Side-chain substitutions in a nanobody against a plant protein kinase

The target is a non-specific serine/threonine protein kinase from Pentapetalae, possibly a single domain of the full protein, and the binder is a nanobody. All structures and binding outcomes here are computer predictions, not measurements.

Target sequence: MISIQVLDQVTNHFSDNNVSGRGGFGIVYKGELHDGTLVAVKRMKSDAMGTKGMKEFRAEIEVLTKVRHRHLVALLGYCIDGNDRLLVYEYMQQGTLSQHLFDWRGLQFHPLSWKQRVSIALDVGRGVEYLHTLAQQSFIHRDLKSANILLDDDLRAKVADFGLVKIVLKGKYSVDTRLAGTFGYLPPEYAGENFHVPLFFFFIF

Starting nanobody: EVQLVESGGGLVQAGESLRLSCAASGSISSLSPMGWYRQPPGKQREGVAAILGYNFTMYAESVKGRFAISKANAKNTVYLQMNSLRPEDTAVYYCKVVEGGTEYWGQGTQVTVSS

This is the structural model for those sequences.
């Protein structure tokens, strides 16, 4: 766990100049460690920190401490200090996939080439496949969308936002029907427990 | 709420340069998409240049090599350097920023290039 004083220092006192993103979840700050390493410091809003928000905060930490993959965003640390809940990630310099797709699609630009879109889809597919092939449990990402895919400076993708991930012990349990509904555009084989997330992601693209 | 004000437009001769500025009234996140569009007389608004993420830039083919987009996050400002201007670059130029999923547009600045 990282102290709030360290996070205050590396974000230049949570300066507005260090804000890299904003949303309903809270604010993401760009931070820089002493060695020049860039980090993303996600500071959760108090409104998001009700019972559901605390469950999602804990789930994020639980999932990301159990997994490591080049196509899953790395959790580097977290902070709990009074009412503050902060998550520290590797910095993804090119932002979200949705920023590259949705915001420009109707304005004559296609910022991502076909080759780049295929590469990103494969990166995402590999990350999700890893989550489903862990030996003792499966992790079901219940909110896989372009806003939860982050891009590095080479436009390679990592999956983020694990606060809604369902942990399923192999051989023990039925999956939440709302999770199945969230993937309502999936091919029928998804309901058979060996789903094809790379194919589903390509279809959405 | 974000308000955008463009400046730097005007009347110039072909071959000359202009630098457009777009200042934002509120804090803009450093990874927010920013860009320039233009509306030539009697035509639809068209994309000119955009900067996404840290430094991913895009340009319309008609301006590639002549125009350069940049930003100064500390000043909440995005720039368009327009070199080797041609009469066909005559248009109203608009700044766009996407912050928190919402699109914000400036009022536009006129650029007129005489032959």
């Amino acid at each position: 766990m990282i102290s709030i004083q360290v996070l205050d220092q590396v974000t230049n006192h949570f300066s507005d100049n260090n804000v890299s993103g904003r949303g309903g979840f809270g604010i993401v700050y760009k931070g820089e460690l002493h060695d020049g390493t860039l980090v993303a410091v996600k500071r959760m809003k108090s409104d998001a920190m009700g019972t559901k928000g605390m469950k999602e905060f804990r789930a994020e930490i639980e999932v990301l401490t159990k997994v490591r993959h080049r196509h899953l965003v790395a959790l580097l640390g977290y902070c709990i200090d009074g009412n503050d809940r902060l998550l520290v990630y590797e910095y993804m310099q090119q932002g979200t996939l949705s920023q590259h797709l949705f915001d420009w699609r109707g304005l004559q630009f296609h910022p991502l080439s076909w080759k780049q879109r295929v590469s990103i889809a494969l990166d995402v597919g590999r990350g999700v496949e890893y989550l489903h092939t862990l030996a003792q449990q499966s992790f079901i990402h219940r909110d896989l969308k372009s806003a939860n895919i982050l891009l590095d400076d080479d436009l390679r993708a990592k999956v983020a936002d694990f606060g809604l991930v369902k942990i399923v012990l192999k051989g023990k349990y039925s999956v939440d029907t709302r999770l199945a509904g969230t993937f309502g555009y999936l091919p029928p084989e998804y309901a058979g427990e060996n789903f094809h997330v790379p194919l589903f992601f390509f279809f959405i693209f | 709420e974000v308000q955008l004000v463009e400046s730097g437009g005007g009347l110039v001769q072909a071959g000359e340069s202009l630098r457009l500025s777009c200042a934002a009234s509120g804090s803009i996140s450093s990874l927010s998409p920013m860009g320039w569009y233009r509306q030539p007389p009697g035509k639809q608004r068209e994309g000119v240049a955009a900067i996404l993420g840290y430094n991913f830039t895009m340009y319309a083919e008609s301006v590639k090599g002549r125009f350069a987009i940049s930003k100064a996050n500390a000043k909440n400002t995005v720039y368009l350097q327009m070199n080797s201007l041609r009469p066909e670059d005559t248009a109203v130029y608009y700044c766009k920023v996407v912050e928190g999923g919402t699109e914000y547009w400036g009022q536009g600045t006129q650029v007129t290039v005489s032959s």

Residues are numbered sequentially along each chain, not by an antibody scheme. The site spans target residues V19 to R22, which meet CDR1 and CDR3, and a mostly loop and helix stretch from Q93 to P111, which meets CDR2 and neighbouring binder residues. The starting design is the first running best.

In trial 1, with L52→I in CDR2, the binder is predicted to hold the target less avidly. Binder L52 rests against target H100 and W104, whereas the variant cannot be placed reliably. Isoleucine has the same volume but branches nearer the backbone, so shape probably matters here as well as hydrophobicity.

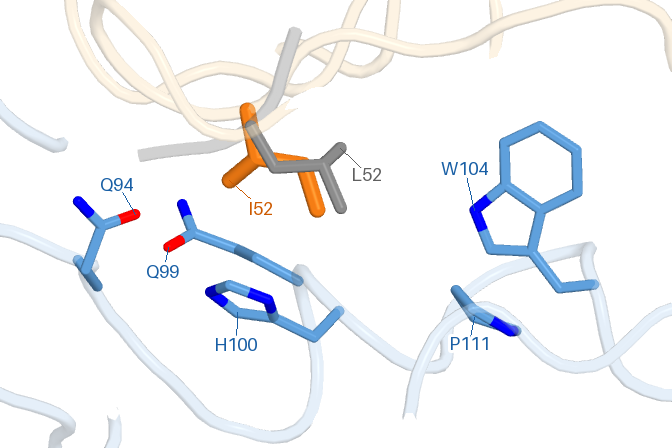
L52→I near target H100, W104 and P111, with the old side chain gray, the new one orange and target residues blue. Dashes in these pictures mark polar contacts in a single prediction; the discussion ignores those that don't recur across predictions.

In trial 2, the computed outcome of S29→D/P33→H/L52→F is a much less stable complex, with no dependable pose. In CDR1, binder S29 lies along target V19 to G21 and P33 against target Q99 and W104. Added charge or bulkier rings may disrupt these fits, but the three effects cannot be separated.

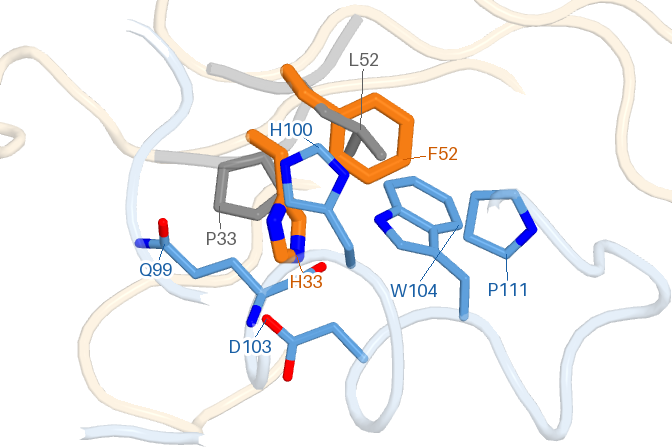
L52→F and P33→H laid onto the earlier pose, near target Q99, H100 and W104.

In trial 3, introducing M58→T into CDR2 raises the predicted affinity, and this variant becomes the running best. Threonine keeps methionine's contacts with target F109 and P111. Elsewhere, binder G47 gains a backbone hydrogen bond with target G106 and binder F56 reaches target L112, while binder S30 loses a hydrogen bond to target V19. The shorter side chain may let this face settle closer.

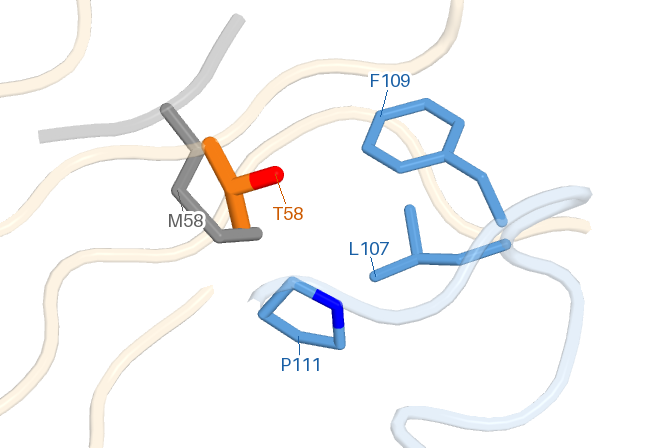
M58→T beside target L107, F109 and P111.

In trial 4, L52→G appears in the model to compromise binding severely. Binder L52 now sits against target H100, W104 and P111, and without its side chain no reliable pose emerges. Glycine probably leaves a cavity and loosens CDR2.

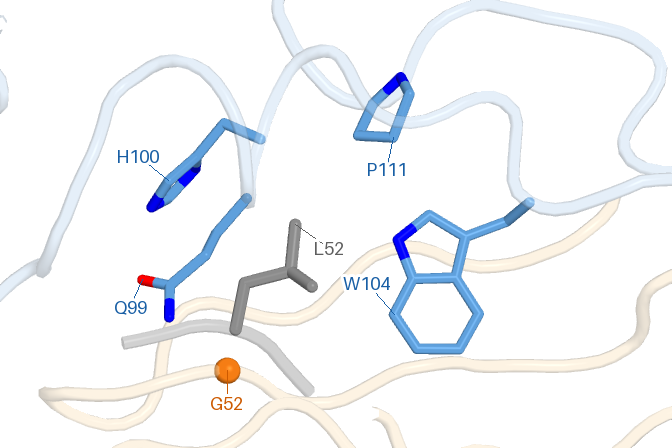
L52→G laid onto the earlier pose, near target H100, W104 and P111.

In trial 5, the G35→R variant is predicted to be a far weaker binder than the running best. Binder G35, in CDR1, only grazes target W104, and the variant has no settled placement. A long, charged side chain may find no room there.

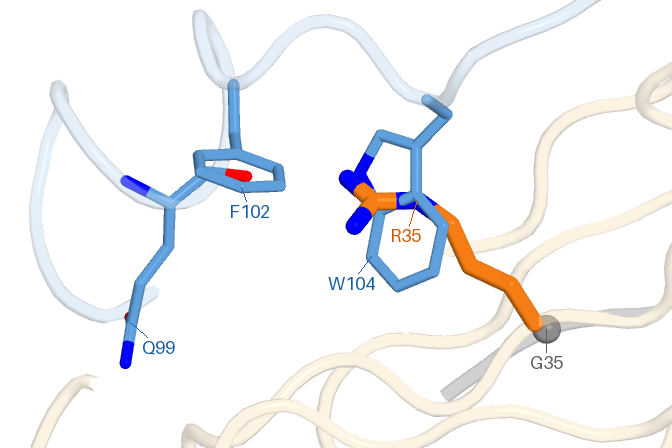
G35→R laid onto the earlier pose, near target Q99, F102 and W104.

In trial 6, with Y59→G in CDR2, the binder is expected to hold the target more avidly, and the substitution is carried forward. Both residues merely brush target F109, so direct contact does not explain the gain. New hydrogen bonds link binder S27 to target R22, and the backbones of binder L31 and R45 to target Q99 and Q108, while the bond from binder G47 to target G106 is lost. Glycine's flexibility may allow the nanobody to reseat.

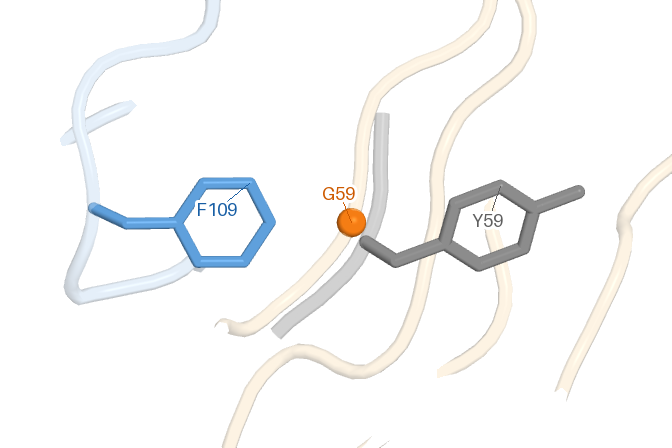
Y59→G beside target F109.

In trial 7, the computed outcome of L31→E/L52→Y/G59→M is a strongly destabilized complex whose geometry is uncertain. Binder L31, in CDR1, pairs its backbone with target S20 and leans on that residue, and binder L52 now contacts target H100, F102 and P111. The added charge, the larger ring and the loss of glycine could each contribute.

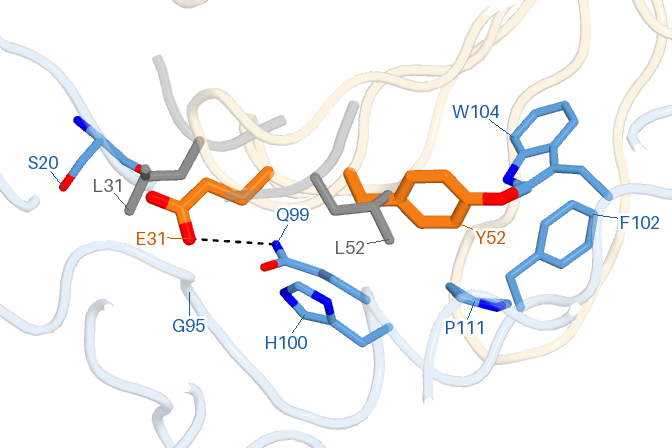
L52→Y and L31→E, with target S20, H100, F102 and P111.

In trial 8, introducing G53→F/Y54→L/K96→L sharply lowers the predicted affinity and leaves no trustworthy pose. Binder G53 skims target Q93, Q94 and H100, where a ring may not fit. Binder Y54 lies against target Q93 and hydrogen bonds through its backbone to Q93 and Q94. Binder K96, in CDR3, forms a salt bridge with target D103 that leucine cannot make. No single substitution can be blamed.

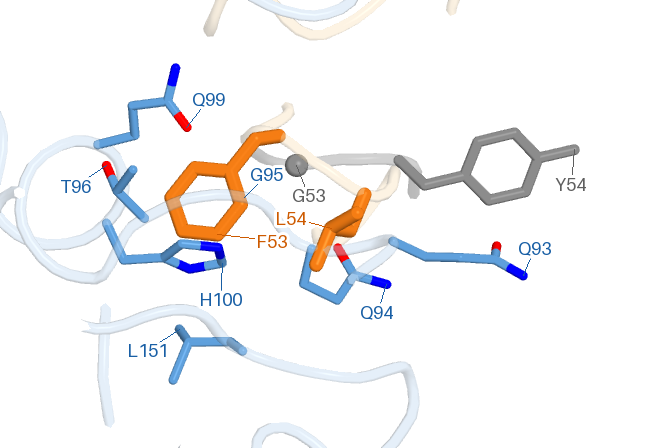
G53→F and Y54→L laid onto the earlier pose, near target Q93, Q94 and H100.

In trial 9, G59→L appears in the model to compromise binding. Leucine makes no lasting target contact. Binder Y37 and A50 move against target W104, while hydrogen bonds from binder S27 to target R22 and binder Y37 to target D103 disappear. As in trial 6, position 59 seems to act indirectly, through how the nanobody sits.

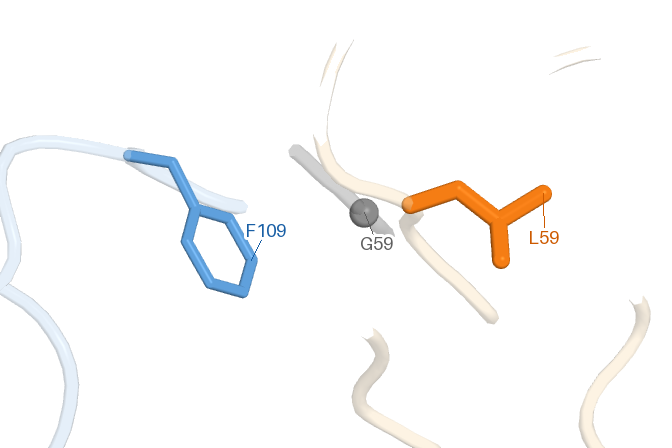
G59→L beside target F109.

In trial 10, the Y54→E variant is predicted to be a far weaker binder than the running best. Tyrosine's ring no longer covers target Q93, and the complex cannot be modelled with confidence. In this background, the carboxylate apparently does not compensate for the ring.

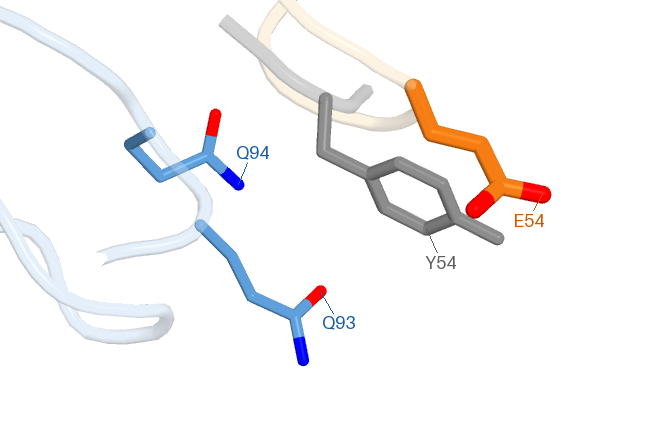
Y54→E laid onto the earlier pose, near target Q93 and Q94.

In trial 11, with S30→I in CDR1, the binder is expected to hold the target about as well as before, and the running best stands. Isoleucine keeps the backbone pairing with target V19 and nestles among target N18, V19, S20 and K30. It gives up serine's side-chain hydrogen bond to V19, and binder S29 loses contact with target G21, so gains and losses may cancel.

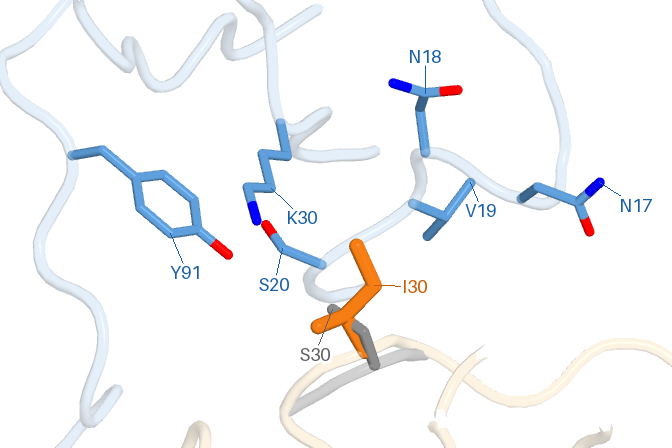
S30→I among target N18, V19, S20 and K30.

In trial 12, the computed outcome of L31→V/P33→M/E103→K is a much less stable complex with no clear pose. Binder E103, in CDR3, lies near the like charge of target D103, so lysine might ease repulsion. Any such benefit may be outweighed by disturbing binder L31 at target S20 and binder P33 at target Q99 and F102, though none of the three is isolated.

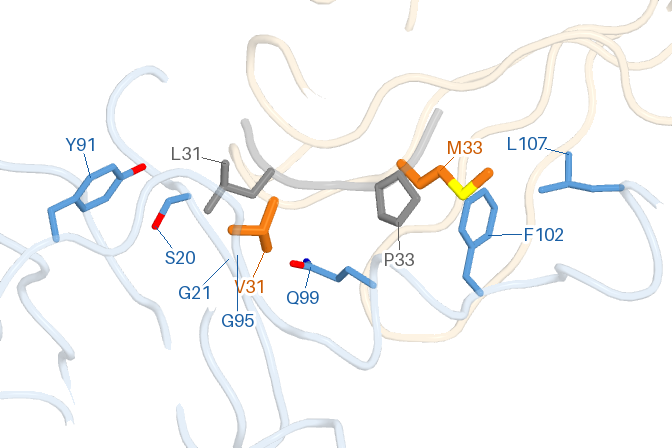
L31→V and P33→M laid onto the earlier pose, near target S20, Q99 and F102.

In trial 13, introducing S30→I/Y54→E/F56→Y raises the predicted affinity, and all three are carried forward. Binder I30 sits as in trial 11. Binder E54 retains the backbone bonds to target Q93 and Q94, and adds a salt bridge with target K30 and a hydrogen bond to target Y91. Binder Y56 keeps phenylalanine's contacts with target H100, L112 and L155, and adds hydrogen bonds to target Q116 and the backbone of P111.

Alone, S30→I is predicted to be about neutral and Y54→E very harmful, so the effect of glutamate depends on its partners. Tyrosine may anchor CDR2, or isoleucine may help position target K30, but F56→Y is not tried alone and the credit belongs to the combination.

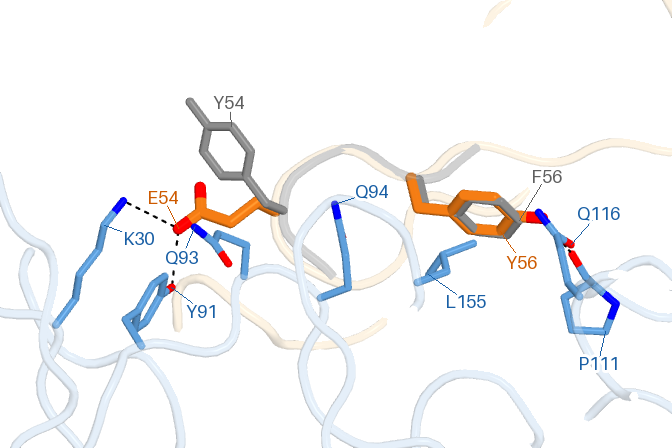
F56→Y and Y54→E, with target K30, Y91, P111, Q116 and L155.

In trial 14, E54→W/T58→N/G100→W appears in the model to compromise binding severely, despite new contacts. Binder W54 lies against target K30, L38, Y91 and Q93 but forfeits the salt bridge and the hydrogen bond to Y91. Binder N58 adds bonds to the backbone of target H110 and P111, and binder W100, in CDR3, presses against target R22 and G23. Binder Y37 again trades its bond to target D103 for contact with W104, and binder R45 releases target Q108. The lost polar interactions may outweigh the added surface.

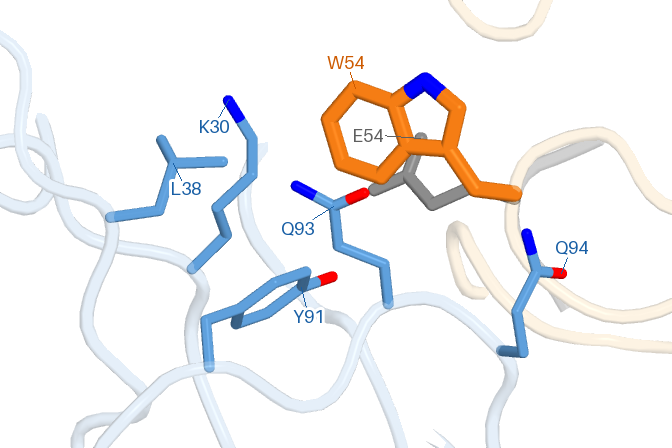
E54→W beside target K30, L38, Y91 and Q93.

In trial 15, the I30→S/L31→I/G59→Y variant is predicted to be a far weaker binder than the running best, and its placement is unresolved. It removes binder I30's side-chain contacts around target V19 and K30, reshapes the residue against target S20, and reverses the substitution favored in trial 6. Any of these could contribute.

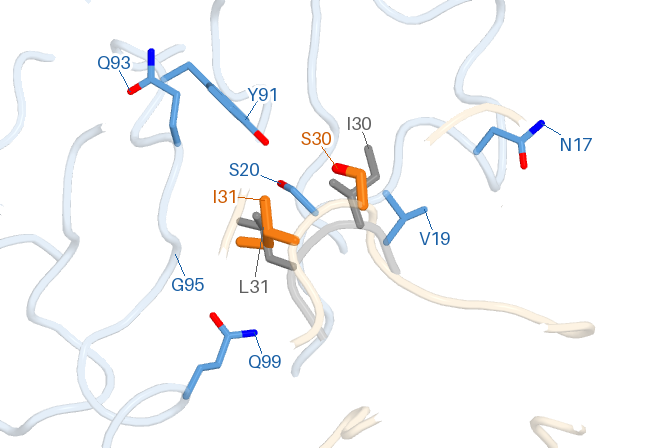
I30→S and L31→I, near target V19, S20 and Y91.

The best design overall comes from trial 13 and carries S30→I/Y54→E/F56→Y/M58→T/Y59→G. It is predicted to bind far better than the starting nanobody, with a confidently modelled interface.

Final sequence: EVQLVESGGGLVQAGESLRLSCAASGSISILSPMGWYRQPPGKQREGVAAILGENYTTGAESVKGRFAISKANAKNTVYLQMNSLRPEDTAVYYCKVVEGGTEYWGQGTQVTVSS

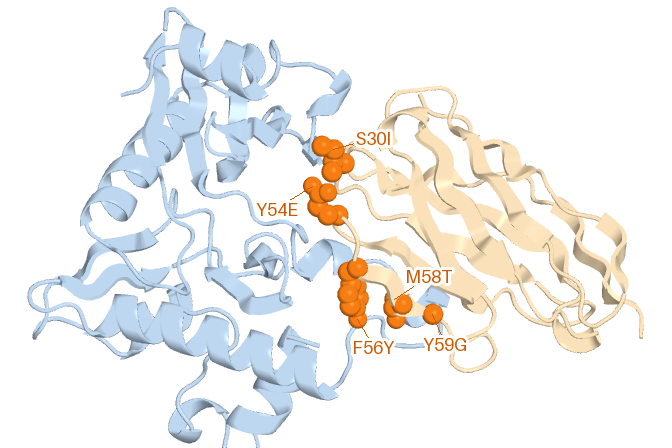
The final complex, with the target pale blue, the binder pale orange and side chains that differ from the start as orange spheres.

For this target, the predictions favor a CDR2 with leucine at 52 against target H100, F102 and P111, a compact threonine at 58 against target F109 and P111, and glycine at 59. They favor glutamate at 54, facing target K30 and Y91, when it comes with isoleucine at 30 and tyrosine at 56, whose ring meets target H100, L112 and L155. CDR1 pairs its backbone with target V19 and S20, while binder K96 and E99 supply charges opposite target D103 and R22. Binder L31 and P33 appear worth keeping, although they are changed only in combinations.

The predictions disfavor reshaping or removing the leucine at binder position 52, arginine at 35, large side chains at 59, and glutamate at 54 without its partners. Added contact alone is a poor guide, since the designs favored here combine snug side chains with well-placed hydrogen bonds and salt bridges.